Scientist: The target is a bacterial hydrogenase maturation protease.

Target sequence: MTGLEEELIGRLKGKRFGVVGIGNVIKGDDGAGCLVVERLGNGFPMPVVDCAEVPENYGGWVERRELEAVVYVDAVDFGGEPGEVRIIPLEKMMESATSTHNLSLHYMIRFLKEEWAGDALMVGIQPVSMEIGAEACEEVAAGAERLAGILRKAAG

Starting minibinder sequence: GVEDVFREMVSAGREFKDAMQSGIGVPAAEKRVLAVKEKYKDDKNEDIIVALKIFNAFYEFFKQ

The two are predicted to dock like this:
Amino acid sequence: MTGLEEELIGRLKGKRFGVVGIGNVIKGDDGAGCLVVERLGNGFPMPVVDCAEVPENYGGWVERRELEAVVYVDAVDFGGEPGEVRIIPLEKMMESATSTHNLSLHYMIRFLKEEWAGDALMVGIQPVSMEIGAEACEEVAAGAERLAGILRKAAG
Amino acid sequence: GVEDVFREMVSAGREFKDAMQSGIGVPAAEKRVLAVKEKYKDDKNEDIIVALKIFNAFYEFFKQ
Repeated sequence: MTGLEEELIGRLKGKRFGVVGIGNVIKGDDGAGCLVVERLGNGFPMPVVDCAEVPENYGGWVERRELEAVVYVDAVDFGGEPGEVRIIPLEKMMESATSTHNLSLHYMIRFLKEEWAGDALMVGIQPVSMEIGAEACEEVAAGAERLAGILRKAAG
Repeated sequence: GVEDVFREMVSAGREFKDAMQSGIGVPAAEKRVLAVKEKYKDDKNEDIIVALKIFNAFYEFFKQ
């Protein structure tokens, strides 16, 4: 079991958790979060939503469902190998000024946690290219499949 | 600073959420939310712009 898998299962198993996929499917690897949602499918036993590029509109979605944890999935350039999956510490989201997704998500999580006691996780998938019209690359698709597999184990 | 503005938004949002859930004090709580929106509507700081957008999203969610 990988360190990523151990940490995700440790934080999620036995909890009612939700998955929020972030991104834009027409911009290549920027669709990574959306791809995870797709790979989980309609049979996944926990709440799942594709928020497109507007995660800031889904804080109420989390709170209303009485979730004990929420997993946000997005393409994040953390200098990893293509398709590498990593939990991104919330404090490092503040240090990154490169994406409006990161700033919006940071404040949304802070706002949410003023009343909500659950665990919020940001899971990044390392992109290669975000060119318009491209599909997600093979490595990113494999990363999304691995993450979906881990989330299924955490939900079971 | 930005932190004080964010805490003001949180406080107003919490008051409004609680009022909507109890049915008590809704007009006053909503007036406070709208005053906070007006106070910061033209602020140029990126953090405040984003925080206000999220504040409004929470307000709209609980208003329904």

Every structure and binding outcome here comes from computation, not from experimental measurement.

The first design makes the substitution V10L in the binder's helix 1, where Val10 rests against the target's Phe111 and Glu114. What happens?

Colleague: Predicted binding is much weaker, and the complex cannot be modelled reliably. Leucine is only one carbon larger, but it branches farther from the backbone, so this spot may be too snug for it. The starting design stays the current lead.

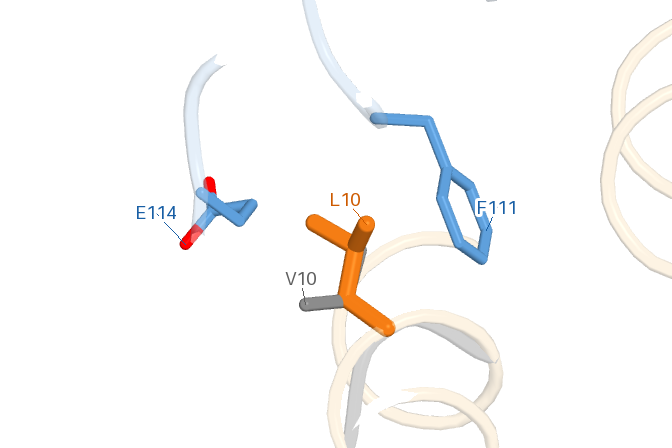
V10L laid onto the earlier design's pose, with the old side chain gray, the new one orange and the target's Phe111 and Glu114 blue. Each close-up shows one of several predicted models, with close polar atoms joined by dashes; the text counts only contacts that most of the models share.

Scientist: What about A51G in helix 3? The binder's Ala51 touches the target's Tyr107.

Colleague: It comes out far behind in the prediction, with no dependable placement on the target. Glycine removes the methyl group that met the ring and also tends to loosen a helix. Either could explain the loss.

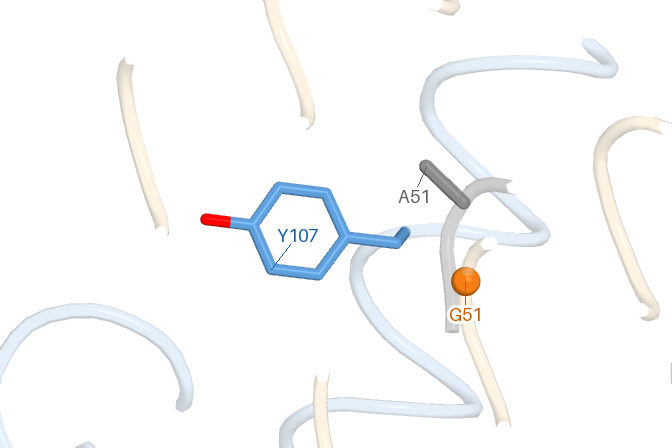
A51G beside the target's Tyr107.

Scientist: Near the end of helix 3, Phe62 just grazes the target's Glu63. How does F62Y do?

Colleague: Predicted binding is stronger, and this becomes the current lead. Tyrosine adds a hydroxyl, yet it too makes only faint contact with Glu63, so the contacts don't explain the gain.

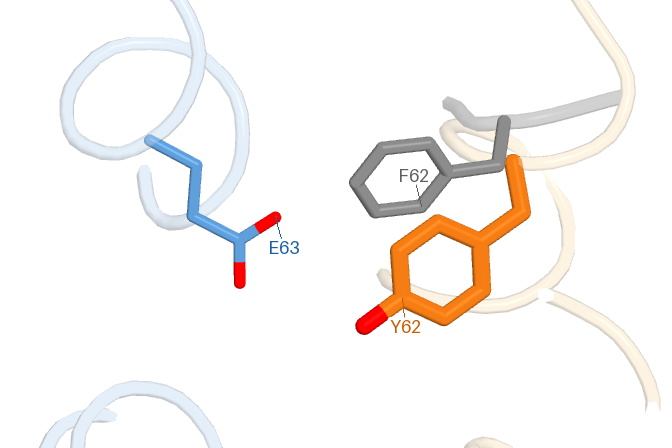
F62Y beside the target's Glu63.

Scientist: The next design pairs M9D with F55L. Met9 in helix 1 brushes the target's Phe111, and Phe55 in helix 3 leans on that same ring.

Colleague: The pair falls far behind in the prediction, and its binding position is uncertain. Aspartate brings a charge near a hydrophobic surface, while leucine gives up an aromatic ring. Both could hurt, and their effects can't be separated.

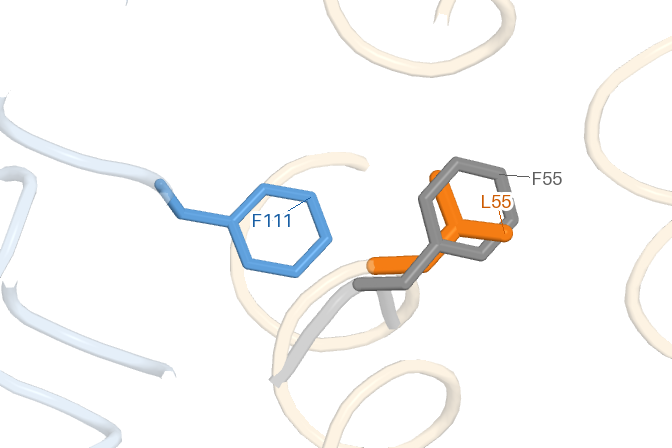
F55L laid onto the earlier design's pose, with the target's Phe111.

Scientist: Glu3, early in the binder's helix 1, forms a salt bridge with the target's Arg110. What does E3V do?

Colleague: It makes predicted binding much weaker and leaves no trustworthy model of the complex. Valine cannot pair with arginine's positive charge, and it is less suited to a helix than glutamate. The salt bridge may be an important anchor.

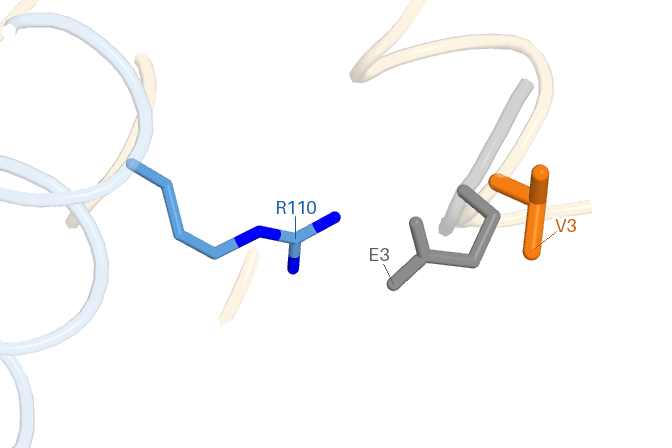
E3V laid onto the earlier design's pose, with the target's Arg110.

Scientist: In helix 3, Asp47 lies against the target's Tyr107 and hydrogen-bonds to it. And with D47E?

Colleague: Predicted binding is about the same, so the current lead stays. Glutamate keeps both interactions with Tyr107 and reaches the target's Leu103, while the binder's Lys17 gains contact with the target's Glu115. Either acid seems able to serve the tyrosine, and the extra contacts bring no clear benefit.

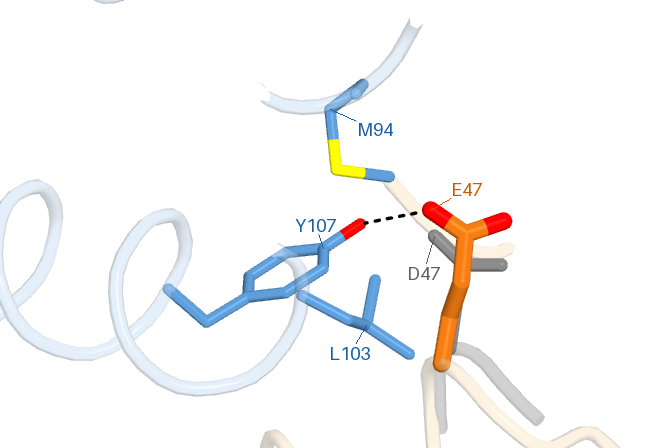
D47E with the target's Met94, Leu103 and Tyr107.

Scientist: Then A57Q, also in helix 3. Ala57 is in light contact with the target's Glu56 and Asn57.

Colleague: That design ends up far behind in the prediction, without a credible docked arrangement. Glutamine could in principle hydrogen-bond to those neighbors, but it is much longer than alanine. Perhaps the helix passes too close to the target to leave room.

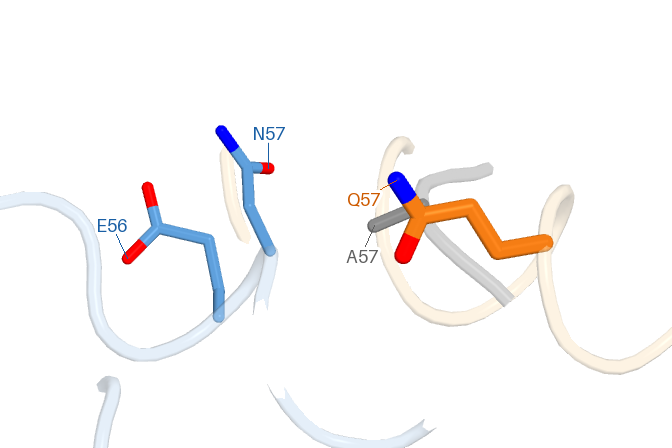
A57Q with the target's Glu56 and Asn57.

Scientist: Back at the binder's position 62, tyrosine skims the target's Glu63. How does Y62I compare?

Colleague: The two are roughly level in the prediction, and Tyr62 is kept. Isoleucine has no lasting contact with the target, and the binder's Lys17 loses its salt bridge to the target's Glu115. Since isoleucine does about as well as tyrosine, the earlier gain over phenylalanine is hard to credit to the hydroxyl.

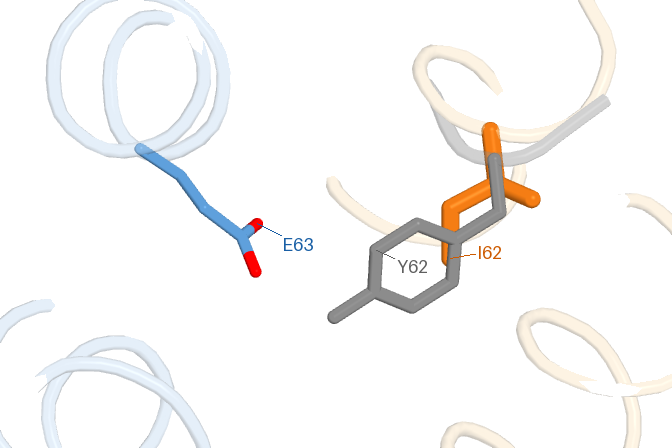
Y62I beside the target's Glu63.

Scientist: What about E46D with V50Y, both in helix 3? Glu46 touches the target's Leu103, and Val50 nestles among its Leu103, Ser104 and Tyr107.

Colleague: Together they leave predicted binding much weaker. The shorter Asp46 hardly reaches Leu103, and Tyr50 still meets Leu103 and Ser104 but misses Tyr107. A bulky ring may fit badly where valine sat, though the shortened acid could share the blame.

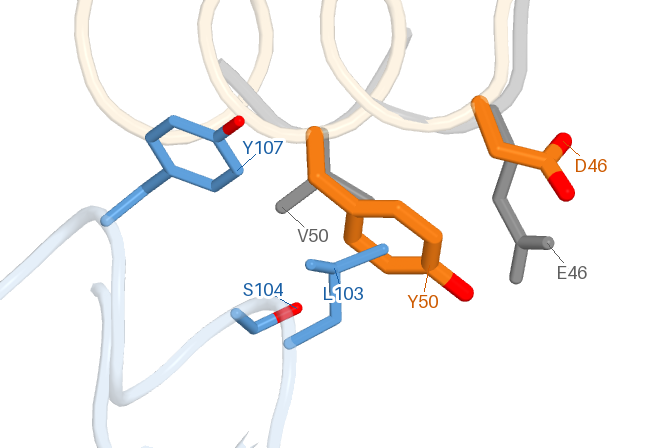
V50Y and E46D with the target's Leu103, Ser104 and Tyr107.

Scientist: Now F55Y on its own, where the binder's Phe55 presses against the target's Phe111.

Colleague: There is no real change in predicted binding, and Phe55 stays. Tyrosine keeps the contact with Phe111, which suggests that the ring does the work and the hydroxyl is simply tolerated.

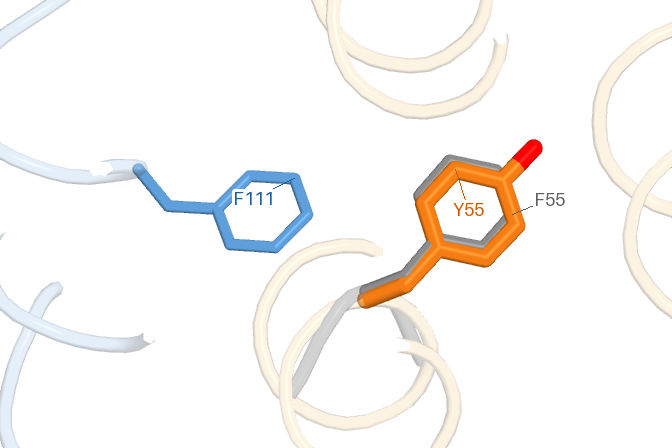
F55Y beside the target's Phe111.

Scientist: The binder ends in Gln64, a loop residue with no stable target contact. Does Q64M matter?

Colleague: It comes out about even in the prediction and isn't adopted. Methionine finds no stable contact either, so its greater hydrophobicity probably has nothing to act on.

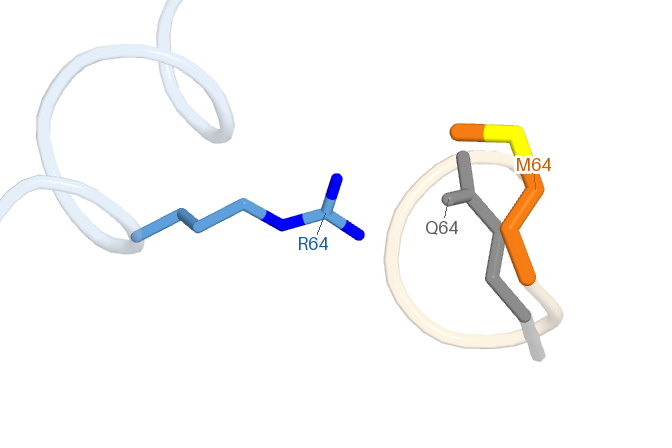
Q64M near the target's Arg64.

Scientist: And D47V? That replaces the binder's aspartate that touches and hydrogen-bonds to the target's Tyr107.

Colleague: Predicted binding is weaker. Valine still touches the ring but cannot make the hydrogen bond. The binder's Val50 also loses contact with Tyr107, and its Ile54 with the target's Ser104. As aspartate and glutamate perform alike, their shared hydrogen bond may help seat this stretch of helix.

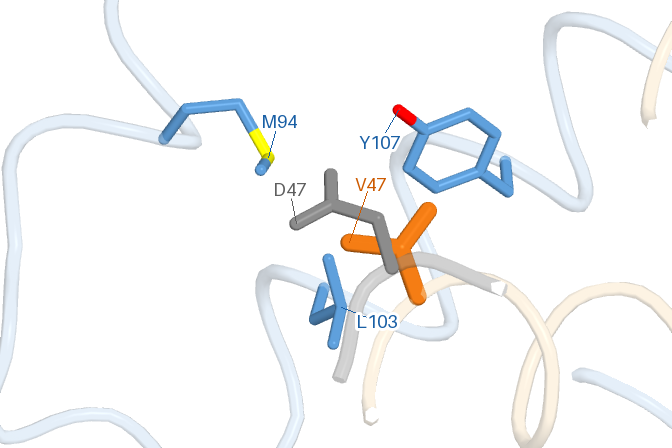
D47V with the target's Met94, Leu103 and Tyr107.

Scientist: Another design combines K17F and Q64K. Lys17 in helix 1 makes salt bridges with the target's Glu63 and Glu115, while Gln64 has no regular partner.

Colleague: The prediction puts it far behind and gives no convincing bound position. Phenylalanine removes a positive charge between two acids, which makes it the likelier cause. Still, position 64 tolerating methionine doesn't show that it tolerates lysine, so neither substitution is isolated.

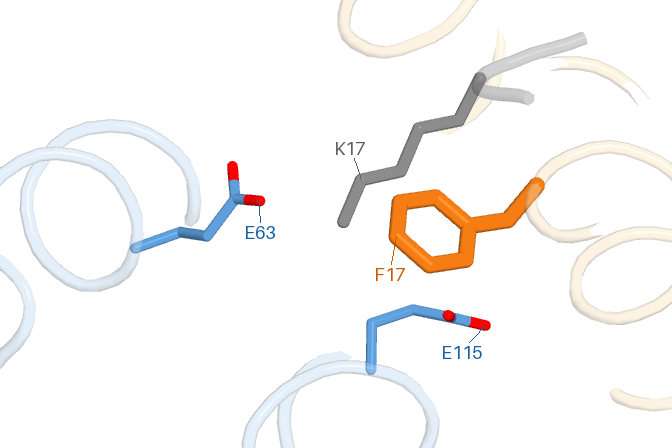
K17F with the target's Glu63 and Glu115.

Scientist: Ile54, in the middle of helix 3, is surrounded by the target's Glu56, Ser104, Tyr107, Met108 and Phe111. What comes of I54Y?

Colleague: Much weaker predicted binding, with the binder's placement left in doubt. Isoleucine appears to fill a closely fitted, largely hydrophobic hollow. Tyrosine's long, rigid side chain would probably crowd it and bury a polar hydroxyl.

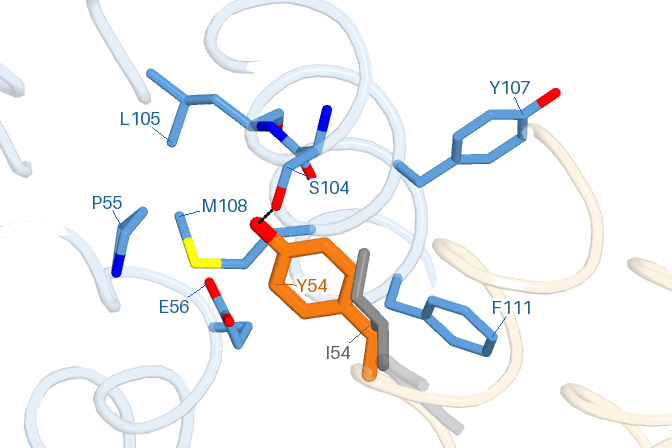
I54Y among the target's Pro55, Glu56, Ser104, Leu105, Tyr107, Met108 and Phe111.

Scientist: How about K41A in helix 2? The binder's Lys41 has no persistent contact with the target.

Colleague: Predicted binding is essentially unchanged, and the current lead stands. Alanine makes no such contact either, so this position seems too remote for its charge to matter much.

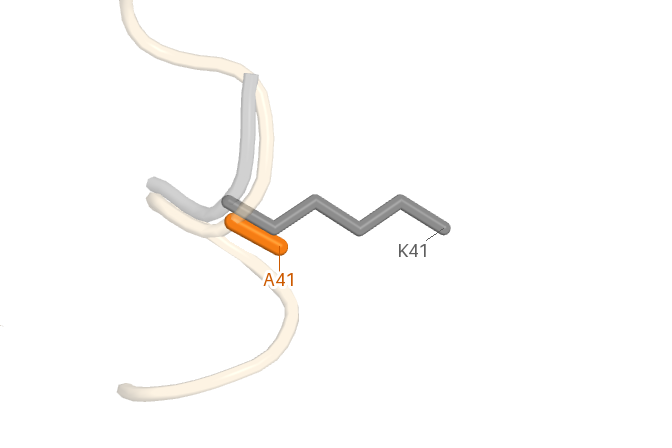
K41A, with no target residue close enough to be drawn.

Scientist: In helix 3, Phe58 sits against the target's Gly59, Phe111 and Leu112. What is the result of F58N?

Colleague: It comes out ahead in the prediction and becomes the current lead. The small, polar asparagine keeps only a glancing contact with Phe111, so the contacts alone don't account for this. One possibility is that the large ring kept the rest of the helix from settling comfortably.

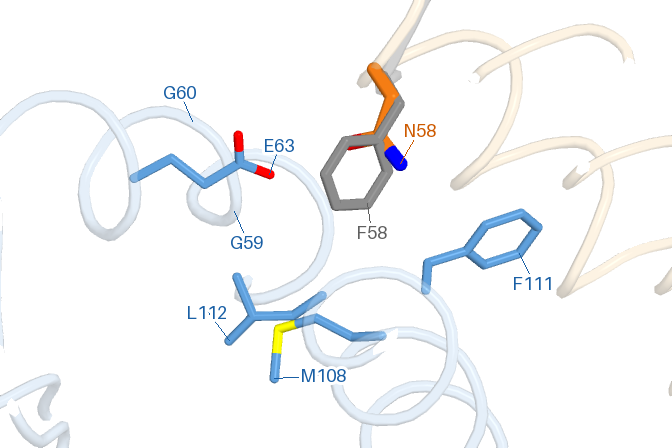
F58N with the target's Gly59, Gly60, Glu63, Met108, Phe111 and Leu112.

Scientist: Next is A51M. In the current lead, the binder's Ala51 touches both Tyr107 and Phe111 of the target.

Colleague: Predicted binding is stronger, so Met51 is carried forward. It meets the same two rings, and its flexible, hydrophobic side chain probably covers them more fully. That fits the trend here, with glycine well behind alanine in the prediction and methionine ahead.

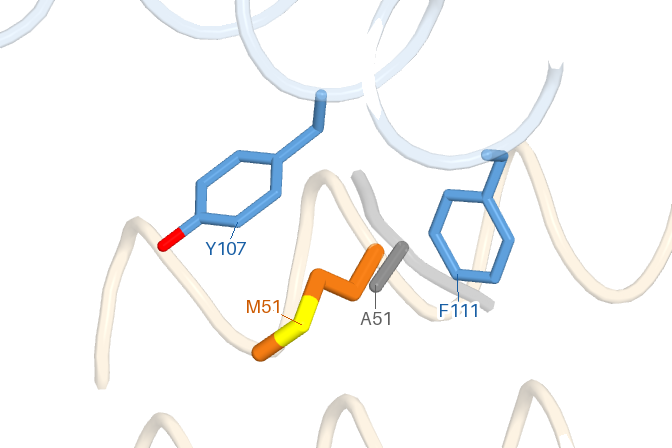
A51M with the target's Tyr107 and Phe111.

Scientist: Asp43 lies in the loop before the binder's helix 3 and has no consistent target contact. What about D43S?

Colleague: It ties, more or less, in the prediction, and Asp43 remains. Serine also stays clear of the target, and one small polar residue can plausibly stand in for another in this loop.

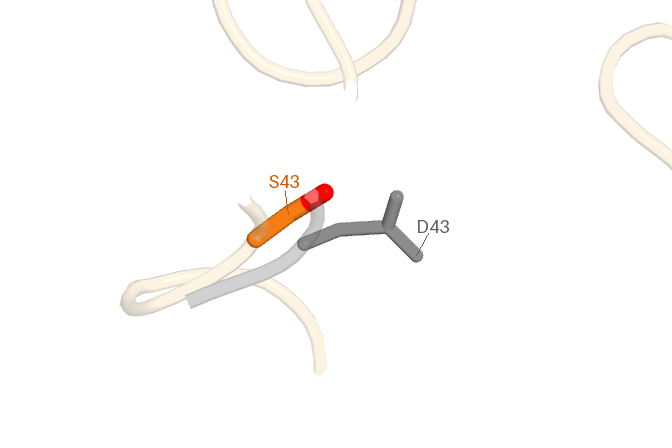
D43S, with no target residue near enough to be shown.

Scientist: Now D47E comes with K53P, both in helix 3. Asp47 here touches the target's Leu103 and Tyr107, hydrogen-bonding to the latter, and Lys53 forms a salt bridge with the target's Glu56.

Colleague: The pair comes out ahead in the prediction and becomes the current lead. Glu47 keeps aspartate's contacts, while Pro53 gives up the salt bridge and only grazes Glu56. The binder's Glu46 gains a hydrogen bond to the target's Thr100 and contact with Leu103, and Val50 loses contact with Tyr107.

Proline usually disrupts helices, but here it might bend this one into a better fit. D47E alone made little difference, though that was in an earlier lead, so neither substitution can take the credit.

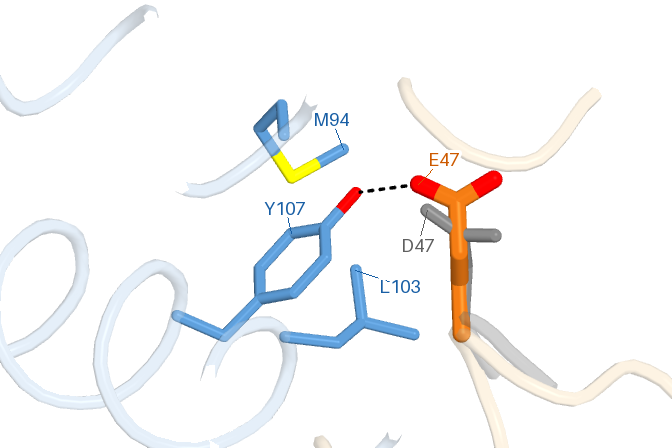
D47E with the target's Met94, Leu103 and Tyr107.

Scientist: Which design is best overall?

Colleague: That last one, carrying D47E, A51M, K53P, F58N and F62Y. Its predicted binding is much stronger than the starting design's, and its interface is modelled with confidence.

Final sequence: GVEDVFREMVSAGREFKDAMQSGIGVPAAEKRVLAVKEKYKDDKNEEIIVMLPIFNANYEFYKQ

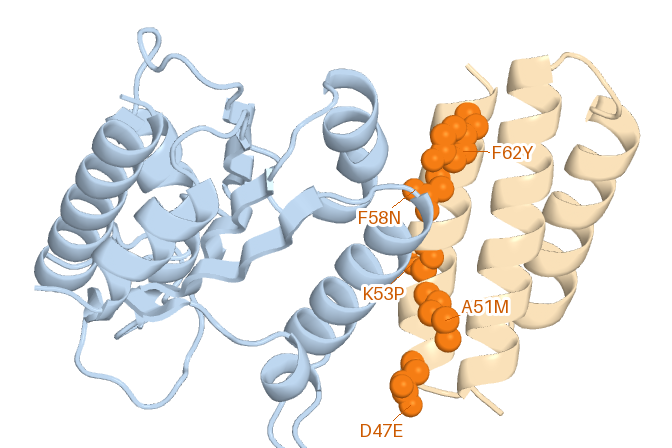
The whole final complex, with the target pale blue, the binder pale orange and side chains that differ from the start as orange spheres.

Scientist: So what does this target want from a binder?

Colleague: The predictions favor closely fitted hydrophobic side chains over the target's Leu103, Tyr107, Met108 and Phe111. On helix 3, that means compact Val50 and Ile54, a longer methionine at 51 and an aromatic ring at 55, although Phe55 no longer shows a clear target contact in the final model. Helix 1 supplies Phe6, Met9 and Val10. The binder's Phe61 also lies against the target's Gly60 and Arg64, but neither it nor Phe6 is tested by substitution.

Around that core, the predictions favor matching polar groups. The binder's Glu3 pairs with the target's Arg110, and an acid at 47 hydrogen-bonds to the target's Tyr107. The binder's Arg7, Arg14 and Lys17 meet the acidic patch formed by the target's Glu63, Glu114 and Glu115. In the final model, the binder's Glu46 and Tyr62 add hydrogen bonds to the target's Thr100 and Glu63, respectively, though their value is unproven.

The predictions argue against leucine at the binder's position 10, tyrosine at 54, glutamine at 57, glycine at 51, and valine in place of the acids at 3 and 47. Paired substitutions also urge caution with tyrosine at 50, an acid at 9 and losing the charge at 17. The substitutions made singly at 41, 43 and 64 matter little. At 58, the predictions favor a small asparagine over phenylalanine, so more contact is not always what this target wants.